Target, a redoxin family protein from Cyanophyceae: MSHSSLMGLATLRAMAKESVSYESAMTNSKPTLLEFYADWCTTCQGMAPIVRNLEQEYRDDINVVMLNIDDPKWAKIIATYHVTGVPQFMFLDAHHTVTKTWVGKVPEPVMTHFFANLAS

Starting minibinder: EFVFDGEFVHLRDPDEDKEYNFDFADFPPEFQAIIRRIAGLPNARRRFIFYYRDFRRRGELPDQLFRFN

Modelled complex:
């Protein structure tokens, strides 16, 4: 595990601890990004600073919800959303309808574009 | 529906309306060689899925990254 992986893991865990709950996101009218992740997921770790910066920028406009696939409480949600890998990003509009699903790495300019579109 | 650009393998799954973007570097070397070979062949998406499922069954892929249902 590289030094950058250790920093990414710490960021990923901090985001998960600080993120909006799934229940809260589903009861407000903001668009939502769901990120399905795991602590061992090196792609998730590498993307964590990107997603955290965008969450902070769009905090008033977008719910960002972090769902750890190793937590058994998400088993029904994982099945419902057909989670097939990590990271899996689900973009939900203000009516909680999935408008985009992306599995795997999202390059930073592409993720920035996705957040801007979701907020508009 | 299958694009390999040297860095990513990108797939669109029309049945699930789902996009997959695999980091090529995450695949084991044997699979990397397969990806390079199939990218120039017809039905590259179908061939990729076949090998992906085969490698997963054999335990040759990281469990965390990608699963096809």
């Amino acid at each position: 595990m590289s030094h950058s992986s250790l920093m990414g893991l710490a960021t990923l865990r901090a985001m998960a601890k600080e993120s909006v709950s799934y229940e809260s996101a589903m009861t407000n009218s903001k668009p939502t990004l769901l990120e399905f992740y795991a602590d061992w997921c090196t792609t998730c770790q590498g993307m964590a600073p990107i997603v955290r910066n965008l969450e902070q920028e769009y905090r008033d406009d977008i719910n960002v919800v972090m769902l750890n696939i190793d937590d058994p409480k998400w088993a029904k949600i994982i099945a419902t959303y057909h989670v097939t890998g990590v990271p899996q990003f689900m973009f939900l509009d203000a009516h909680h309808t999935v408008t985009k699903t992306w599995v795997g790495k999202v390059p930073e300019p592409v993720m920035t574009h996705f957040f801007a579109n979701l907020a508009s | 529906e299958f694009v390999f650009d040297g860095e990513f393998v990108h797939l669109r799954d029309p049945d699930e309306d789902k996009e997959y973007n695999f980091d090529f570097a995450d695949f084991p070397p044997e699979f990397q060689a397969i990806i390079r070979r199939i990218a120039g062949l017809p039905n590259a998406r179908r061939r990729f899925i076949f090998y992906y499922r085969d490698f997963r069954r054999r335990g040759e892929l990281p469990d965390q990254l990608f699963r096809f249902n």

The starting site centered on the target's T101–V103 strand and the loops around it. The binder's third strand ran alongside, with E19 and N21 making backbone hydrogen bonds, while its C-terminal loop reached target W40, T84, V103 and G104.

All structures and outcomes here were computed, and none was measured in an experiment. Each candidate was made from the best design so far, called the parent, and compared with it. Residues belong to the binder unless assigned to the target.

## Candidate 1: Q64E

Loop residue Q64 rested against target W40. With Q64E, the binder was predicted to bind about as strongly as the parent, which was kept. Glutamate held the same contact, although F66 lost touch with target G104. The two side chains are nearly the same shape, and the added charge apparently mattered little here.

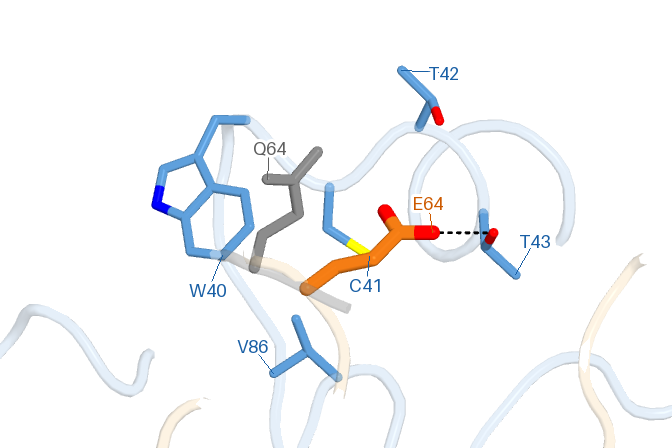
Q64E near target W40, C41, T42, T43 and V86, with the old side chain in gray, the new one in orange and target residues in blue. Here and below, any dashes link polar atoms that lie close in one sampled model; the description keeps to bonds found in a majority of the models.

## Candidate 2: F66Y

F66, in the same loop, lay against target V103 and G104. F66Y left predicted binding essentially as it was and was not adopted. Tyrosine touched target G85 and V103, suggesting that the ring could accommodate a hydroxyl but gained nothing from it.

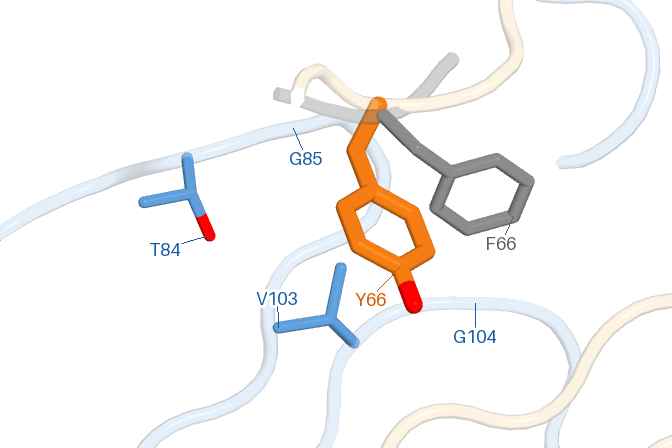
F66Y with target T84, G85, V103 and G104.

## Candidate 3: F8M, L65F

F8, on the second strand, contacted target K105 and P107, while loop residue L65 had no steady partner. Together, F8M and L65F hurt predicted binding and were dropped. The complex was too uncertain to read contacts from. Losing a flat ring against proline may have mattered, but so may the extra bulk at 65.

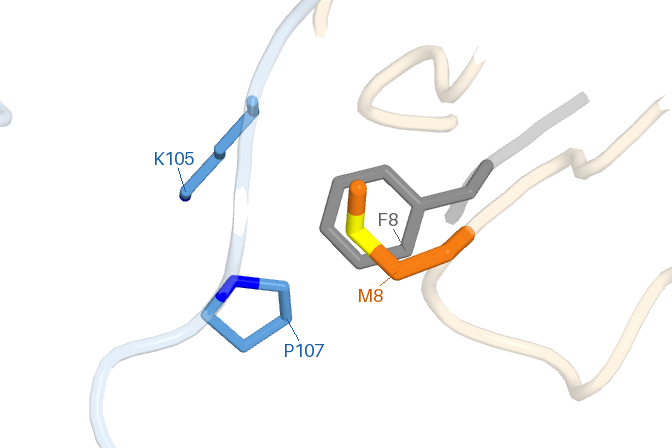
F8M beside target K105 and P107.

## Candidate 4: K18E, Q64E

K18 hydrogen-bonded to target T84 and the target's H82 backbone and lay across target T101 and V103; Q64 touched target W40. The binder bearing K18E and Q64E was predicted to stick far worse than the parent, and could not be placed reliably. Since Q64E alone had been neutral, K18E was the likely culprit. A carboxylate cannot donate lysine's hydrogen bonds and is a poor neighbor for valine.

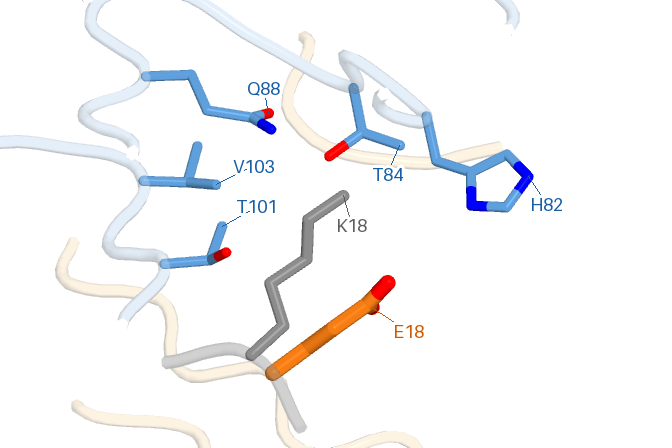
K18E, overlaid on the parent's position, with target H82, T84, Q88, T101 and V103.

## Candidate 5: K18F, Y20F, N21A, Q64E

Alongside mutations at 18 and 64, this candidate altered Y20, which hydrogen-bonded to target T84 and covered target V103, and N21, which touched target W102 and bonded to the backbone of target V103 and K105. The variant was expected to show much weaker binding and was discarded. No dependable complex emerged. Removing the polar groups at 18, 20 and 21 together may have cost too much.

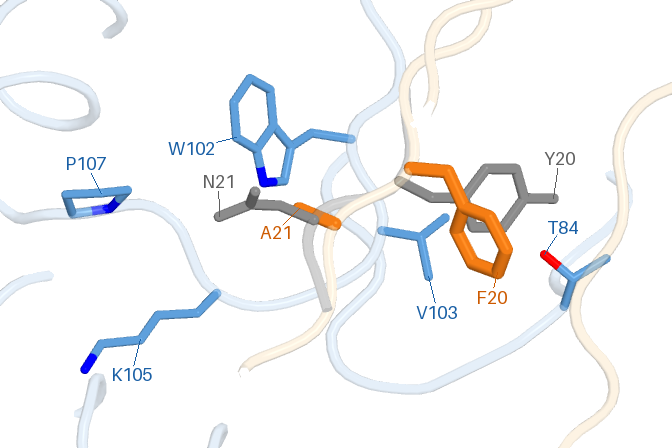
N21A and Y20F, superimposed on the parent's position, with target T84, W102, V103, K105 and P107.

## Candidate 6: E19Q, Y20R, D23S, F66L

E19 paired with the backbone of target T101 and V103 and touched target W102. Y20 and F66 both met target V103, and D23 had no consistent contact. Prediction placed this combination far below the parent, which stayed. Its binding arrangement was unresolved, though removing both aromatic rings from target V103 was one plausible cause.

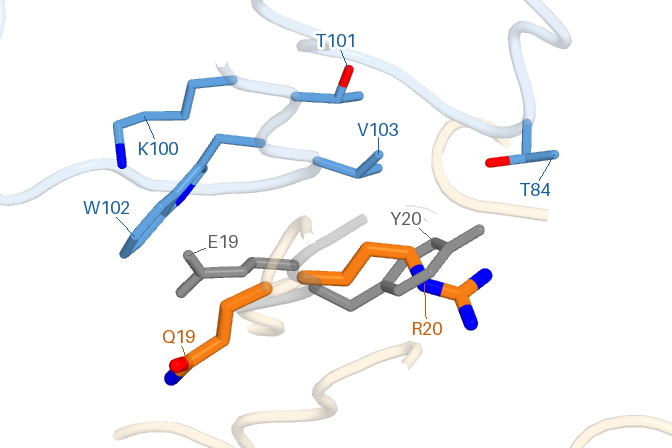
E19Q and Y20R, laid onto the parent's position, with target T84 and K100–V103.

## Candidate 7: D17A, K18I, E19T, L65I

D17 only grazed target T101, K18 bonded to target H82 and T84, E19 paired with the target strand, and L65 had no settled contact. With these four mutations, the binder was predicted to bind more strongly and became the parent.

A17 still grazed target T101. I18 gave up lysine's hydrogen bonds but stayed against target T101 and V103, and T19 kept glutamate's contacts. I65 brushed target T84, G85 and V103. Elsewhere, D23 gained a salt bridge to target K105, Q64 reached target V86, and F66 left target V103 and G104 for target I69.

Isoleucine and threonine are β-branched and favor strands, so they may have steadied the paired edge. No single mutation could be credited, however.

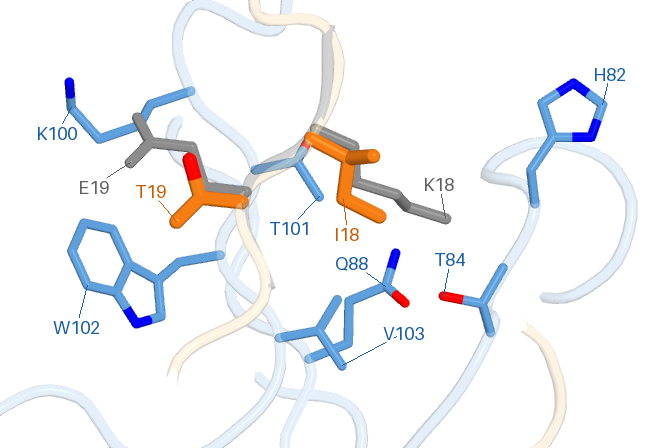
K18I and E19T with target H82, T84, Q88 and K100–V103.

## Candidate 8: F8N, I18V, Y20V, I65L

In the new parent, F8 touched target P107, I18 and Y20 shared target V103, Y20 bonded to target T84, and I65 made only glancing contacts. These mutations sharply weakened predicted binding and were not kept. The model gave no trustworthy arrangement. Three side chains had shrunk, probably leaving less surface to bury, and the tyrosine hydroxyl was gone.

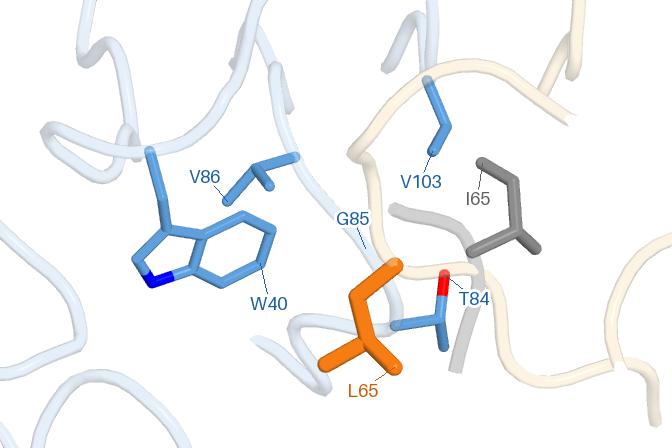
I65L near target W40, T84, G85, V86 and V103.

## Candidate 9: F8M, I18P, Y20E, F66I

Positions 8, 18 and 20 changed again, along with F66, which now nestled among target W40, I69 and T84–V86 and made a backbone hydrogen bond to target T84. The set badly hurt predicted binding and was rejected, with no reliable contacts to inspect. Proline lacks a backbone NH and tends to distort strands, but the loss of three aromatic rings was an equally reasonable explanation.

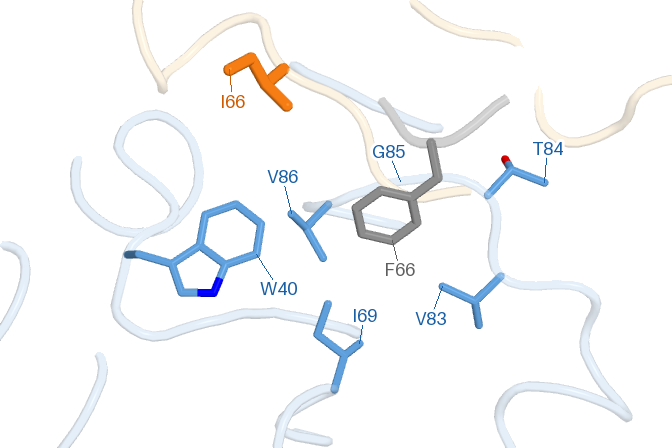
F66I, overlaid on the parent's position, with target W40, I69 and V83–V86.

## Candidate 10: D23G, R67K

D23 formed the salt bridge with target K105. R67 lay against target T84 and hydrogen-bonded to the backbone of target V83 and T84. The binder carrying D23G and R67K was predicted to stick much worse, so the parent stood. Its placement was uncertain. Lysine keeps arginine's charge but not its reach or hydrogen-bonding geometry, while glycine removes the salt bridge and can loosen a strand. Either could have contributed.

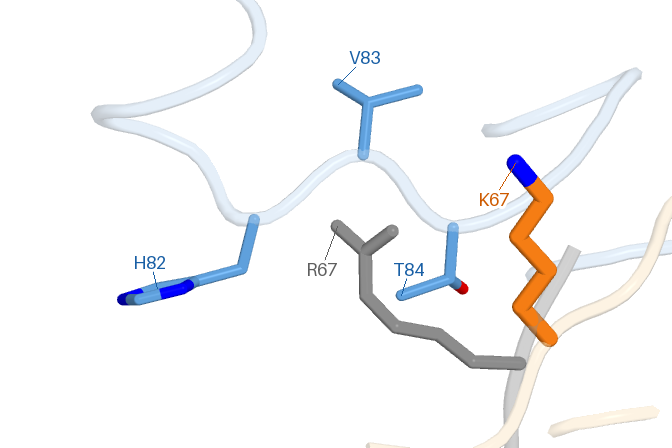
R67K beside target H82, V83 and T84.

## Candidate 11: F8T, I18R, Y20L, R67L

F8 met target P107, I18 and Y20 met target V103, and Y20 and R67 both bonded to target T84. This variant was expected to bind far more weakly and was set aside. No credible complex was obtained. Leucine side chains cannot hydrogen-bond, which may have hurt at 20 and 67, but the other mutations clouded that reading.

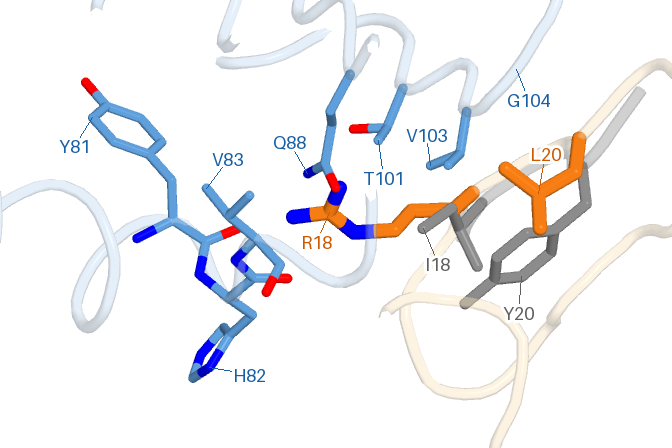
I18R and Y20L, superimposed on the parent's position, with target Y81–V83, Q88, T101, V103 and G104.

## Candidate 12: N21G

N21 touched target W102 and hydrogen-bonded to the backbone of target V103 and K105. Prediction put N21G above the parent, and it was carried forward.

Glycine kept the backbone-to-backbone bonds but lost asparagine's other contacts, and the salt bridge from D23 to target K105 disappeared too. The contacts therefore did not explain the gain. Glycine may have let the backbone fit more comfortably where the target strand turns into a loop.

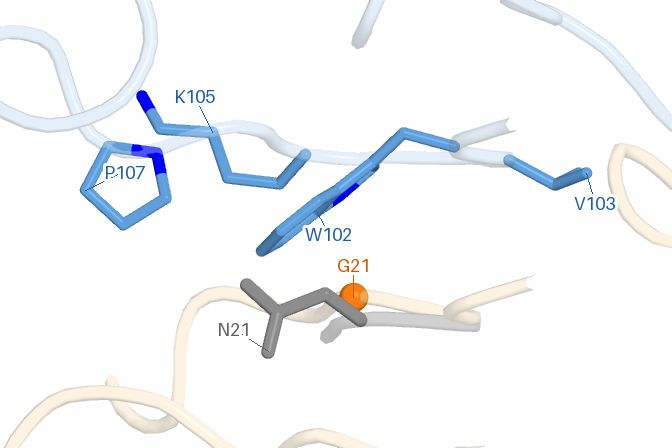
N21G with target W102, V103, K105 and P107.

## Candidate 13: F66W

F66 sat among target W40, I69 and T84–V86. With F66W, the binder was predicted to bind about as strongly as the parent and was not adopted. Tryptophan kept the backbone bond to target T84 and exchanged target W40 for target V83, while I65 settled against target V103. The site seemed to have room for a larger ring without rewarding it.

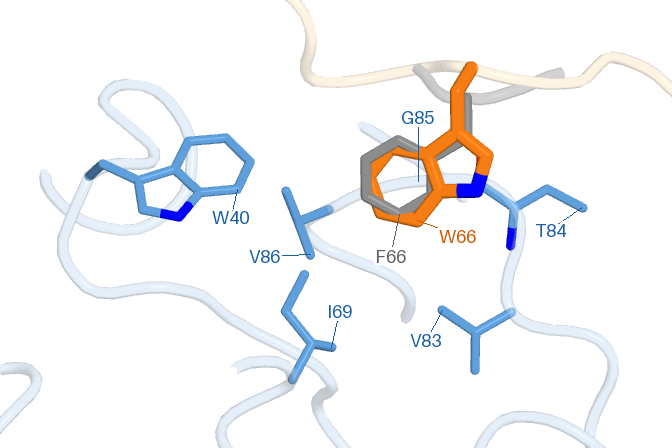
F66W among target W40, I69 and V83–V86.

## Candidate 14: A17S

A17 now made a backbone hydrogen bond with target T101. A17S left predicted binding about the same, so alanine stayed. Serine made the same bond, as one would expect for an interaction that does not use the side chain.

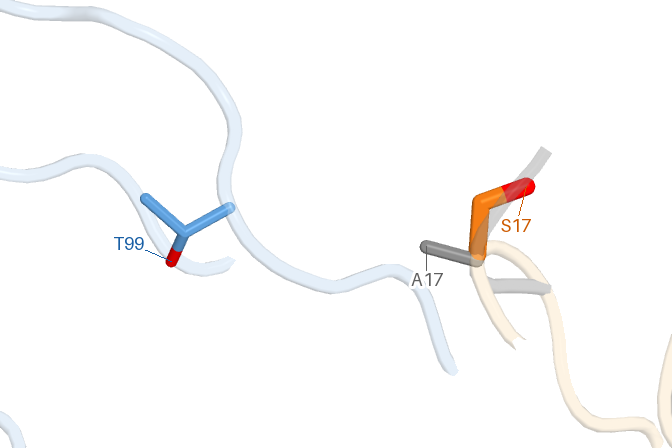
A17S near target T99.

## Candidate 15: F66H

The F66 ring bridged target W40, I69 and the target's T84–V86 loop. F66H greatly hurt predicted binding and was discarded.

Histidine held on to target T84 and G85, including the backbone bond, but lost target W40, I69 and V86. Y20 also lost its bond to target T84, and Q64 lost target V86 and a bond to the target's T43 backbone. Since tryptophan had been tolerated here, as had tyrosine in the earlier arrangement, histidine was probably too small and polar to anchor the loop.

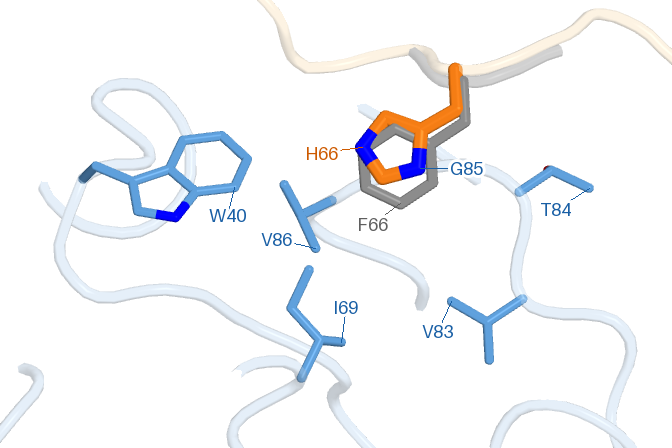
F66H with target W40, I69 and V83–V86.

## Candidate 16: D63P, Q64E

D63 only skimmed target W40. Q64 by now lay against target C41 and V86, hydrogen-bonding to target T43 and to the backbone of target T42, T43 and V86. The binder bearing D63P and Q64E was predicted to stick better and became the parent.

Both new residues kept their predecessors' contacts, and F66 lost target W40, so the contacts offered no clear explanation. Proline may have stiffened the loop, and glutamate may have suited the backbone NH groups at the start of the target helix. Q64E had been neutral in candidate 1, but with different contacts, so the credit could not be assigned.

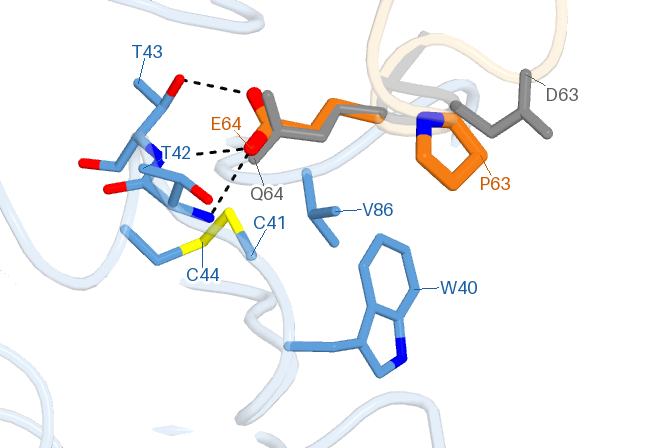
Q64E and D63P near target W40–C44 and V86.

## Candidate 17: E64I

E64 touched target C41 and V86 and hydrogen-bonded to target T42, T43 and V86. The E64I variant was expected to show far weaker binding, and glutamate was retained.

Isoleucine merely brushed target V86. Y20 and F66 both lost their hydrogen bonds to target T84, and F66 also left target I69. A long side chain able to accept hydrogen bonds, as glutamine and glutamate both are, apparently held the whole loop in place.

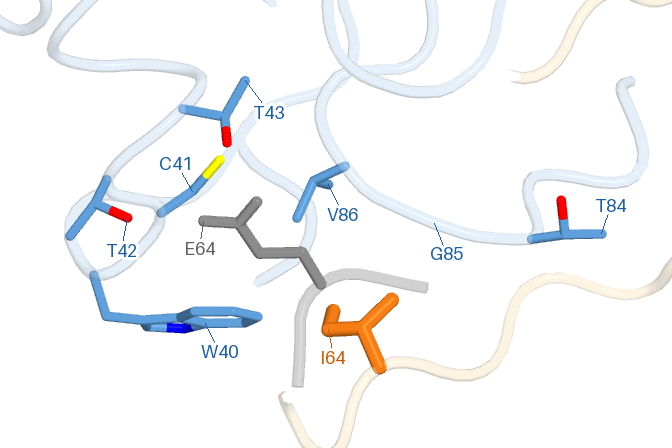
E64I with target W40–T43 and T84–V86.

## Candidate 18: N69S

The binder's C-terminal N69 had no lasting contact with the target. Prediction placed N69S roughly level with the parent, which was kept. Serine found no steady partner either, and although D23 came against target K105, the terminus seemed to contribute little.

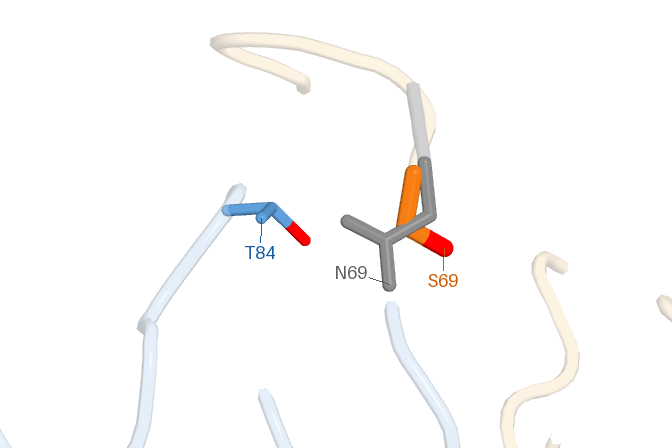
N69S near target T84.

## What the predictions favor

The best design overall was candidate 16: EFVFDGEFVHLRDPDEAITYGFDFADFPPEFQAIIRRIAGLPNARRRFIFYYRDFRRRGELPPEIFRFN

It carried D17A, K18I, E19T, N21G, D63P, Q64E and L65I. It was predicted to bind far better than the start, and its interface was modelled with confidence.

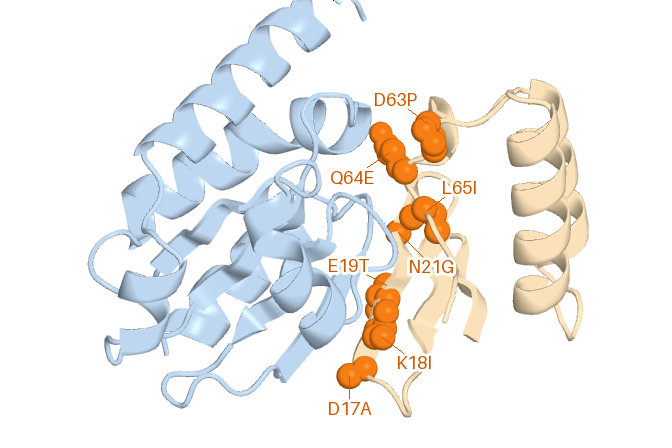
The final complex, with the target in pale blue, the binder in pale orange and side chains that differ from the start as orange spheres.

The predictions favored, first, a strand whose backbone pairs with target T101, V103 and K105 through positions 17, 19 and 21. Alanine or serine served at 17, and glycine beat asparagine at 21. Isoleucine at 18 and threonine at 19 arrived together in an improved design, whereas glutamate at 18 looked harmful. Y20 covered target V103 and bonded to target T84, and F8 covered target K105 and P107. Every candidate replacing either ring fared worse, though always alongside other mutations.

Second, they favored a loop anchored between target T42–T43 and target V83–V86. Position 64 called for a long hydrogen-bond acceptor, best as glutamate following proline at 63. Position 66 called for a large hydrophobic aromatic, phenylalanine or tryptophan, against target I69, G85 and V86. R67 bonded to the backbone of target V83 and T84 and seemed worth keeping, although it was never changed alone.

The clearest things to avoid were isoleucine at 64 and histidine at 66, each of which lost its own contacts and disturbed others nearby. The salt bridge to target K105 appeared dispensable, while the backbone pairing and the loop's two anchors carried the predicted interface.